# Nanobody variants against a WGR domain-containing protein

The target was a WGR domain-containing protein from Gammaproteobacteria: MLSTWTKIEPTRNCYRFYAISLADDLFNAYVVSCAWGRIGAKKFRRKVVVFNSLEEAMTKIKYEESLRLKHQYQPA

The starting nanobody, numbered sequentially along its chain: QVQLVESGGGLVQAGGSLRLSCAASGSIFMIFEMGWYRQAPGKERELVAAILVDVLIKYADSVKGRFTISRDNAKNTVYLQMNSLKPEDTAVYYCNFRIMDLLSSSSEGVDYWGKGTPVTVSS

All structures here were modeled, so every effect on binding is a prediction rather than a measurement.

## CDR3 and the target surface around F17 and F44

The first variant changed S to W at position 107 in CDR3. The serine lay against target R46 and shared a backbone hydrogen bond with target F44. This mutation was predicted to weaken binding, and the variant had no reliable placement on the target. Tryptophan was probably too bulky for a spot where the two backbones came so close.

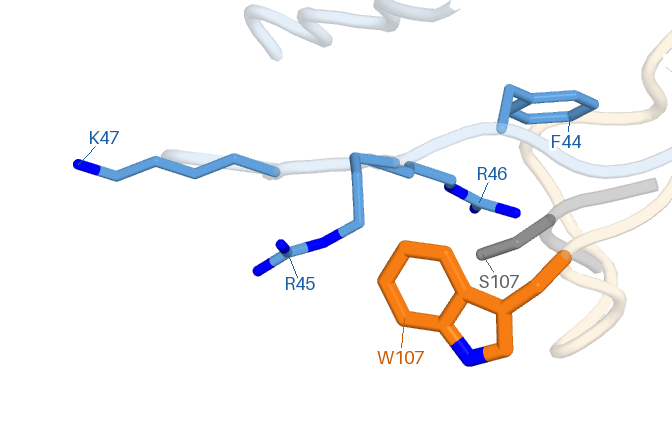
S to W at position 107 near target F44, R45, R46 and K47, with the old side chain in gray, the new one in orange and target residues in blue. Only one of the repeated predictions is pictured each time, with dashes for its possible hydrogen bonds; a bond that most other predictions lack is treated as absent in the text.

The next variant combined F to Y at position 32, V to K at 53 and M to D at 100. F32 had touched target F17 and F44, V53 target T6, F17 and I39, and M100 target A35 and F44. What these mutations did, basically, was reduce predicted binding sharply. No dependable complex emerged. Placing two charges against a largely hydrophobic surface may have been costly, though neither was tried alone.

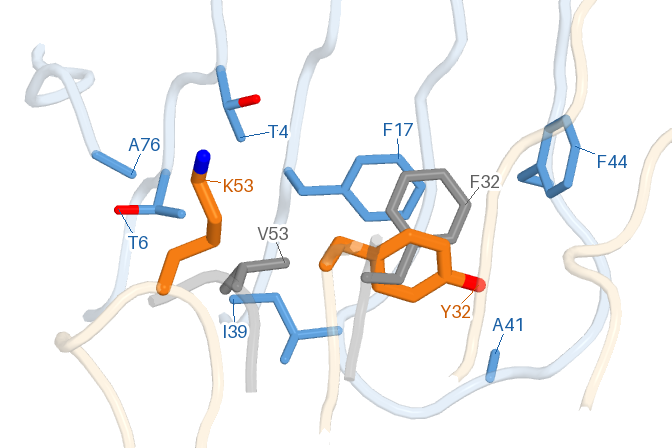
V to K at 53 and F to Y at 32, overlaid on the earlier pose near target F17, I39 and F44.

Then came F to Y at position 29, V to I at 53 and S to T at 107. F29 had no stable contact, V53 sat on target T6, F17 and I39, and S107 met target F44 and R46. This mutant was expected to bind more tightly than the starting design, and it became the best design so far. I53 kept valine's contacts and added target T4, T107 preserved serine's interactions, and Y29 remained unengaged. Binder V55 lost target T6. Isoleucine's extra carbon plausibly filled the hydrophobic patch better, but the credit belonged to the three mutations together.

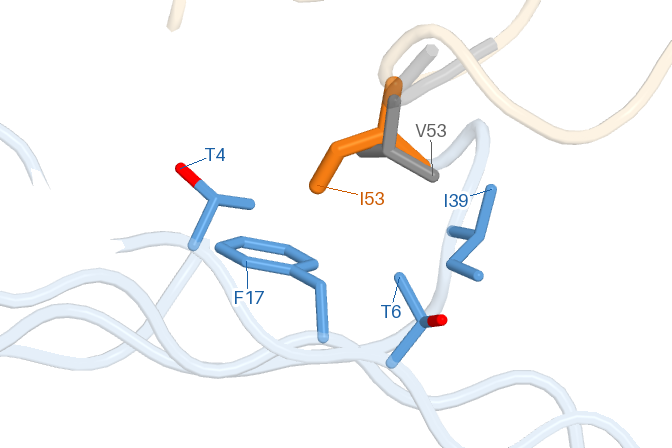
V to I at position 53, with target T4, T6, F17 and I39.

## CDR1, CDR3 and the strands near D25

On that background, L was changed to R at position 102, where the leucine's backbone had hydrogen-bonded to target S33. The mutation strengthened predicted binding and was carried forward. R102 formed a salt bridge with target D25, and the nanobody shifted. Binder Y29 now lay against target V31 and V48, with its backbone hydrogen-bonded to target S21. Meanwhile binder M30, F32 and L52 let go of target L2, F17 and I39, respectively. The gain could have come from the charge pair, the new seating of CDR1, or both.

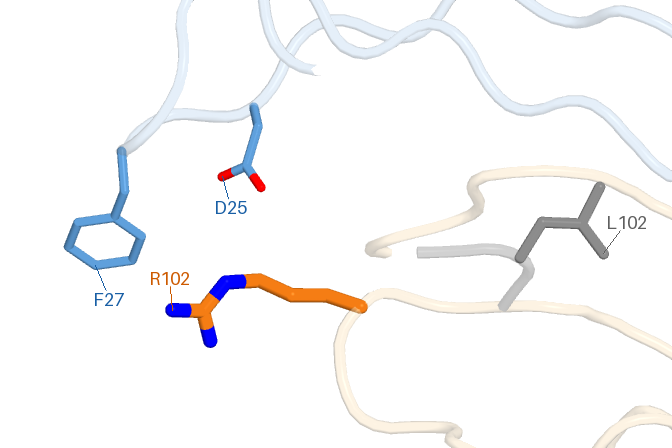
L to R at position 102 near target D25 and F27, with the old binder overlaid on the new pose.

The following variant had Y to F at position 29, M to F at 30 and S to T at 105. Y29 had engaged target S21, V31 and V48, M30 had stretched across target A19 to S21 and S33 to A35, and S105 had only grazed target R46. The net effect was a large drop in predicted binding. F29 touched only target A23, F30 touched target L2 and A19, and T105 stayed marginal. Binder F32 and M100 gained target F17 and F44, respectively, which apparently did not make up for CDR1's reduced hold on the strands.

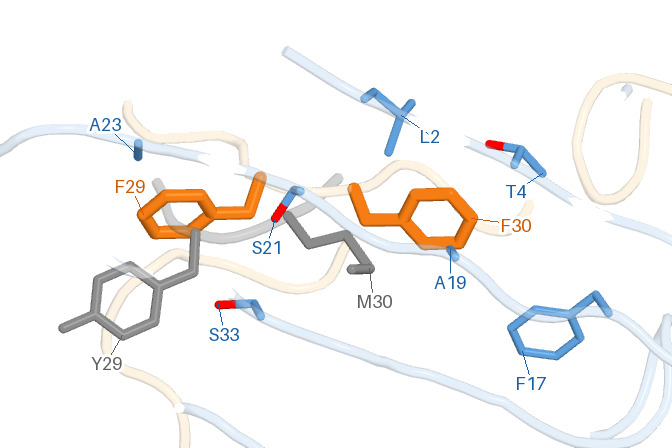
M to F at 30 and Y to F at 29, with target residues including L2, A19, S21 and A23.

M to F at position 30 was also tried with D to E at 101 and L to Q at 103. M30 had spanned the strands around target A19 and S33, while D101 and L103 had no lasting contacts. This mutant was expected to bind about as well as the best design so far, which stayed in place. In a shifted pose, F30 reached target L2, T4, F17 and A19, and residues 101 and 103 remained free. Binder Y29 traded its partners for target S33, while binder F32 and L52 regained target F17 and I39. Gains and losses seemed to cancel.

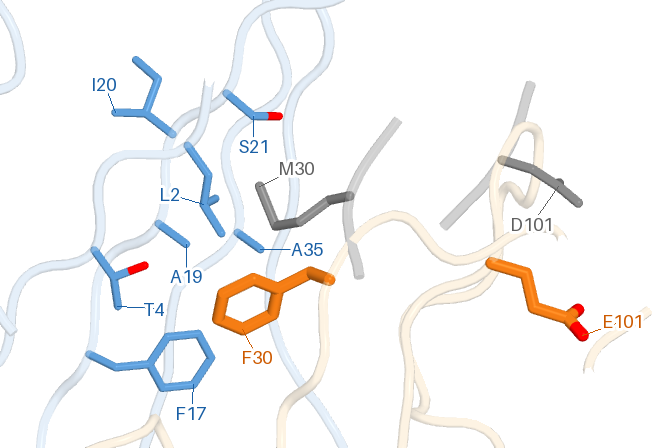
M to F at 30 and D to E at 101, with target residues including L2, T4, F17 and A19.

Next, D to E at position 101 was tested alone, replacing an aspartate with no steady partner on the target. It weakened binding in the prediction. The glutamate found no partner either. Elsewhere, binder Y29 lost target S21 and V48 and binder M30 lost target I20, while contacts with target F17 and I39 were gained. The longer side chain may have altered the shape of CDR3, but local contacts did not explain the result.

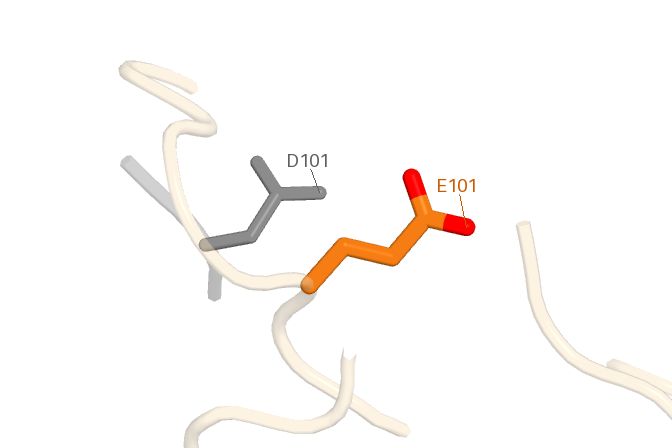
D to E at position 101, with no target residue close enough to be drawn.

Another single mutation, R to P at position 102, replaced the arginine paired with target D25. Its effect was to reduce predicted binding. Proline merely brushed target R46, and binder Y29 slid from target S21, V31 and V48 to A23. Besides losing the salt bridge, the loop may have suffered from proline's restricted backbone.

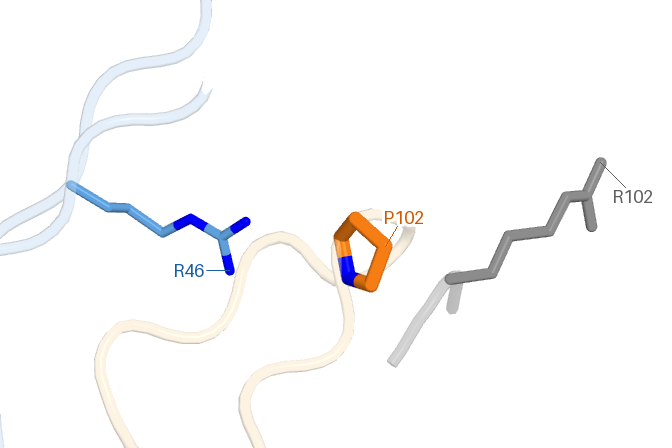
R to P at position 102 near target R46, with the old binder overlaid on the new pose.

## CDR2 and the target's I39 and F44

The next set was L to Y at position 52, L to V at 56 and E to R at 108. L52 had skimmed target G40, L56 had rested on target I39, and E108 had lain against target K43. This mutant was expected to bind less tightly than the best design so far. It docked differently, with Y52 on target A23 and V31, V56 on target V48, and R108 unengaged. Putting a positive charge beside target K43 may have disfavored the earlier arrangement.

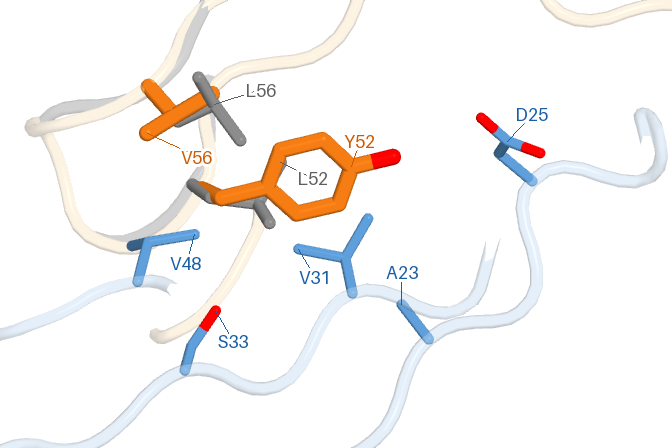
L to Y at 52 and L to V at 56 near target A23, V31 and V48, with the old binder overlaid on the new pose.

Another variant carried I to F at position 53, T to V at 107 and G to V at 109. I53 had contacted target F17 and A19, T107 had shared a backbone hydrogen bond with target F44, and G109 had sat at the edge of that same residue. These mutations greatly weakened predicted binding, leaving no trustworthy docking arrangement. The ring at 53 may have been too large, or valine too restrictive in place of glycine.

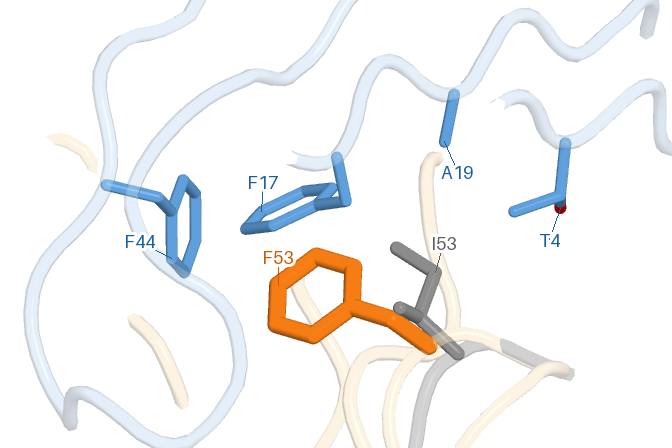
I to F at position 53, overlaid on the earlier pose near target T4, F17, A19 and F44.

Y to G at position 29 came with S to N at 105 and E to D at 108. Y29 had engaged target S21, V31 and V48, S105 had lightly touched target R46, and E108 had met target K43. Together they cut predicted binding steeply, and the complex could not be modeled with confidence. Removing the aromatic ring and loosening the CDR1 backbone was a plausible cause, although it was not isolated.

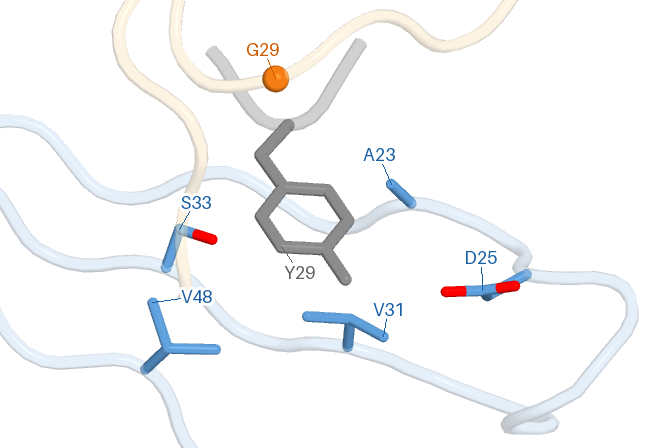
Y to G at position 29, overlaid on the earlier pose near target A23, V31 and V48.

Then F to Y at position 32 was combined with L to S at 56 and R to V at 102. F32 had touched target A35 and F44, L56 had touched target I39, and R102 had paired with target D25. This mutant was expected to bind more tightly than the best design so far, and it took over that role.

Y32 kept target F44, S56 had no stable contact, and V102 only grazed target R46. The pose shifted, bringing binder Y29 to target A23, I53 to target F44 and D54 to target F17. Binder Y29 lost target V48, T107 lost its backbone bond to target F44, and E108 left target K43. Since the mutated residues gained little themselves, the benefit probably came from reseating the loops. The salt bridge was evidently dispensable in this setting.

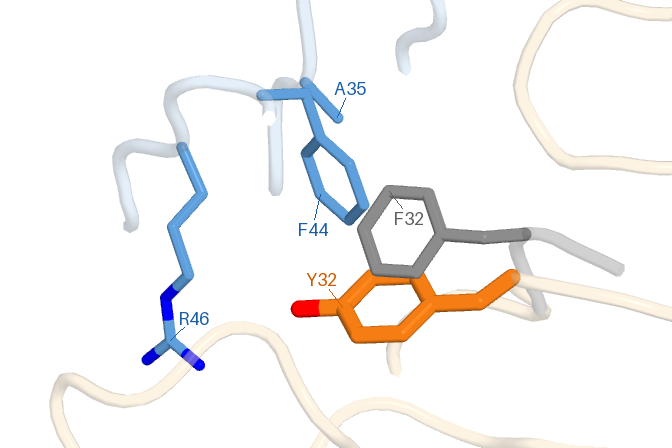
F to Y at position 32, with target A35, F44 and R46.

## CDR1 and its neighbors across the target's sheet

From that design, I was changed to T at position 31, Y to R at 32 and D to L at 54. I31 had brushed target L2, and Y32 had leaned on target F44. D54 had touched target F17 and I39 while hydrogen-bonding to the backbone of target G40. The mutations strongly weakened predicted binding. T31 stayed marginal, R32 still reached target F44, and L54 lay on target F17 and A19. The pose moved, with binder S56 taking over the bond to target G40, while binder Y29 and M100 lost target V31 and S33, respectively. Leucine could not supply aspartate's hydrogen bond, and arginine may have been unwelcome near target K42 and R46.

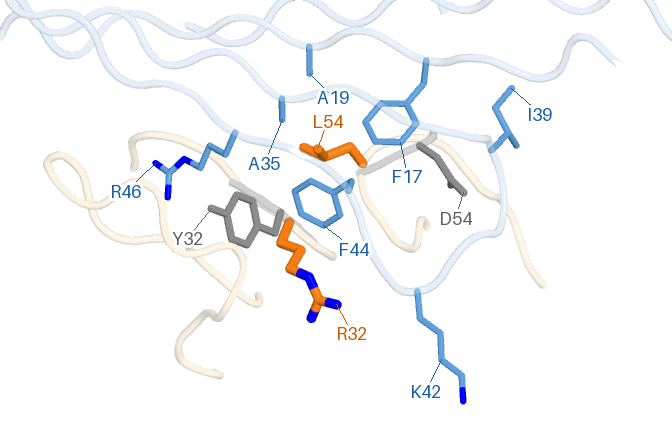
D to L at 54 and Y to R at 32, with target residues including F17, I39, F44 and R46.

Y to F at position 29 was next paired with D to N at 54 and S to V at 104. Y29 had engaged target S21, A23 and V31, D54 had met target F17, I39 and G40, and the S104 backbone had hydrogen-bonded to target R46. What this did was reduce predicted binding drastically, with no credible placement on the target. The earlier contacts did not single out a cause. In particular, Y29 had bonded to target S21 through its backbone, so losing the hydroxyl was no direct explanation.

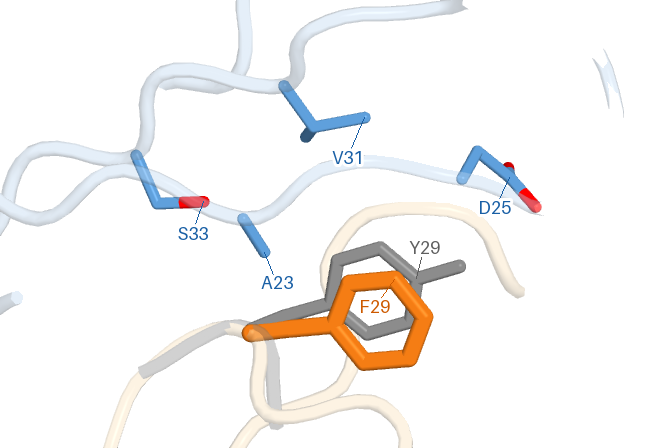
Y to F at position 29, overlaid on the earlier pose near target A23, D25, V31 and S33.

Another combination was M to F at position 30, Y to L at 32 and L to Q at 103. M30 had covered target A19, I20 and S33 to A35, Y32 had touched target F44, and L103 had no regular partner. This mutant was expected to bind less tightly than the best design so far. F30 retained only target S33 to A35, L32 kept target F44, and Q103 stayed free. Binder N73 gained a hydrogen bond to target T4, but binder M100 lost target S33 and V48, and T107 lost target R46. A poorer CDR1 fit may have unsettled CDR3.

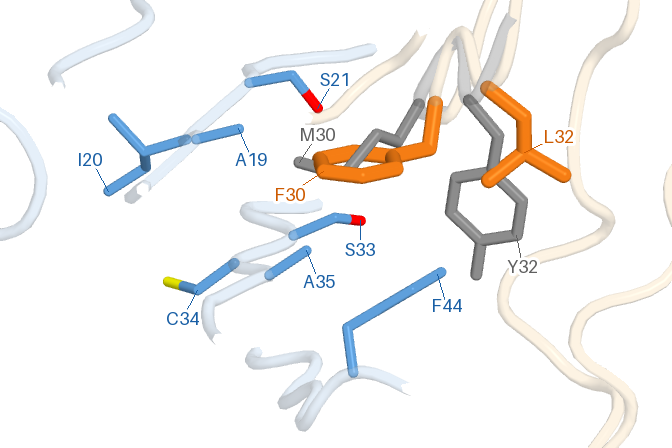
M to F at 30 and Y to L at 32, with target A19 to S21, S33 to A35 and F44.

M to F at position 30 and L to Q at 103 were also combined with V to P at 102. M30 had bridged the strands around target A19 and S33, V102 had grazed target R46, and L103 had been unengaged. These mutations weakened predicted binding by a large margin. F30 touched target L2, A19, S21, S33 and A35, neither P102 nor Q103 held a contact, and binder Y29 lost target A23. Proline may again have strained CDR3, consistent with its effect alone.

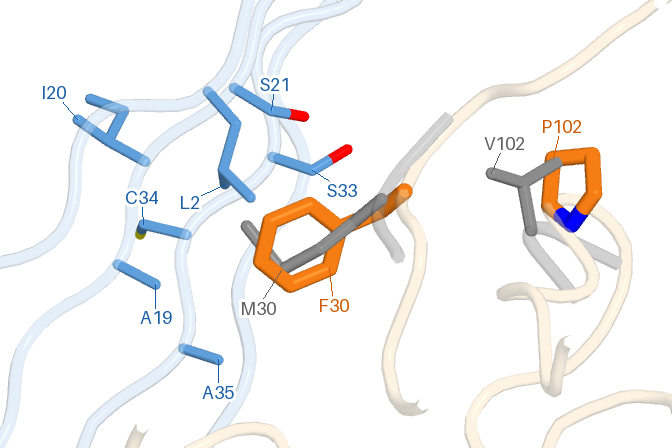
M to F at 30 and V to P at 102, with target residues including L2, A19, S21, S33 and A35.

## What this target wanted from a binder

The best design overall was: QVQLVESGGGLVQAGGSLRLSCAASGSIYMIYEMGWYRQAPGKERELVAAILIDVSIKYADSVKGRFTISRDNAKNTVYLQMNSLKPEDTAVYYCNFRIMDVLSSSTEGVDYWGKGTPVTVSS

It carried F to Y at 29, F to Y at 32, V to I at 53, L to S at 56, L to V at 102 and S to T at 107. It was predicted to bind far better than the starting nanobody, with a confidently modeled interface.

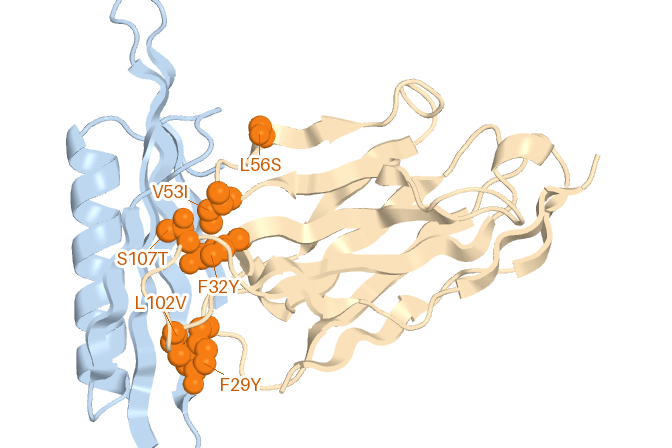
The whole final complex, with the target in pale blue, the binder in pale orange and side chains that differ from the start as orange spheres.

The predictions favored broad, mostly hydrophobic coverage of the target's strands. In CDR1, that meant tyrosine at 29 against target A23 and V31, flexible methionine at 30 across target A19, I20 and S33 to A35, and an aromatic ring at 32 beside target F44. In CDR2, they favored a medium aliphatic residue at 53 against target F17, A35 and F44, and aspartate at 54 bonded to the backbone of target G40. Binder V55 and framework residues R71 and N73 covered the edge formed by target L2, T4 and A76.

In CDR3, the favored design laid M100 against target S33, R46 and V48, and offered backbone hydrogen bonds from D101, S104 and S106 to target R46. A small side chain suited position 107, and 102 accommodated arginine or valine in their respective backgrounds.

The clearest things to avoid, each predicted to hurt on its own, were tryptophan at 107, glutamate at 101 and proline at 102. Phenylalanine at 30 never featured in an improvement. The predictions also disfavored variants that replaced Y29 or D54, or put charges at 32, 53 or 100, though those mutations were only seen in combinations.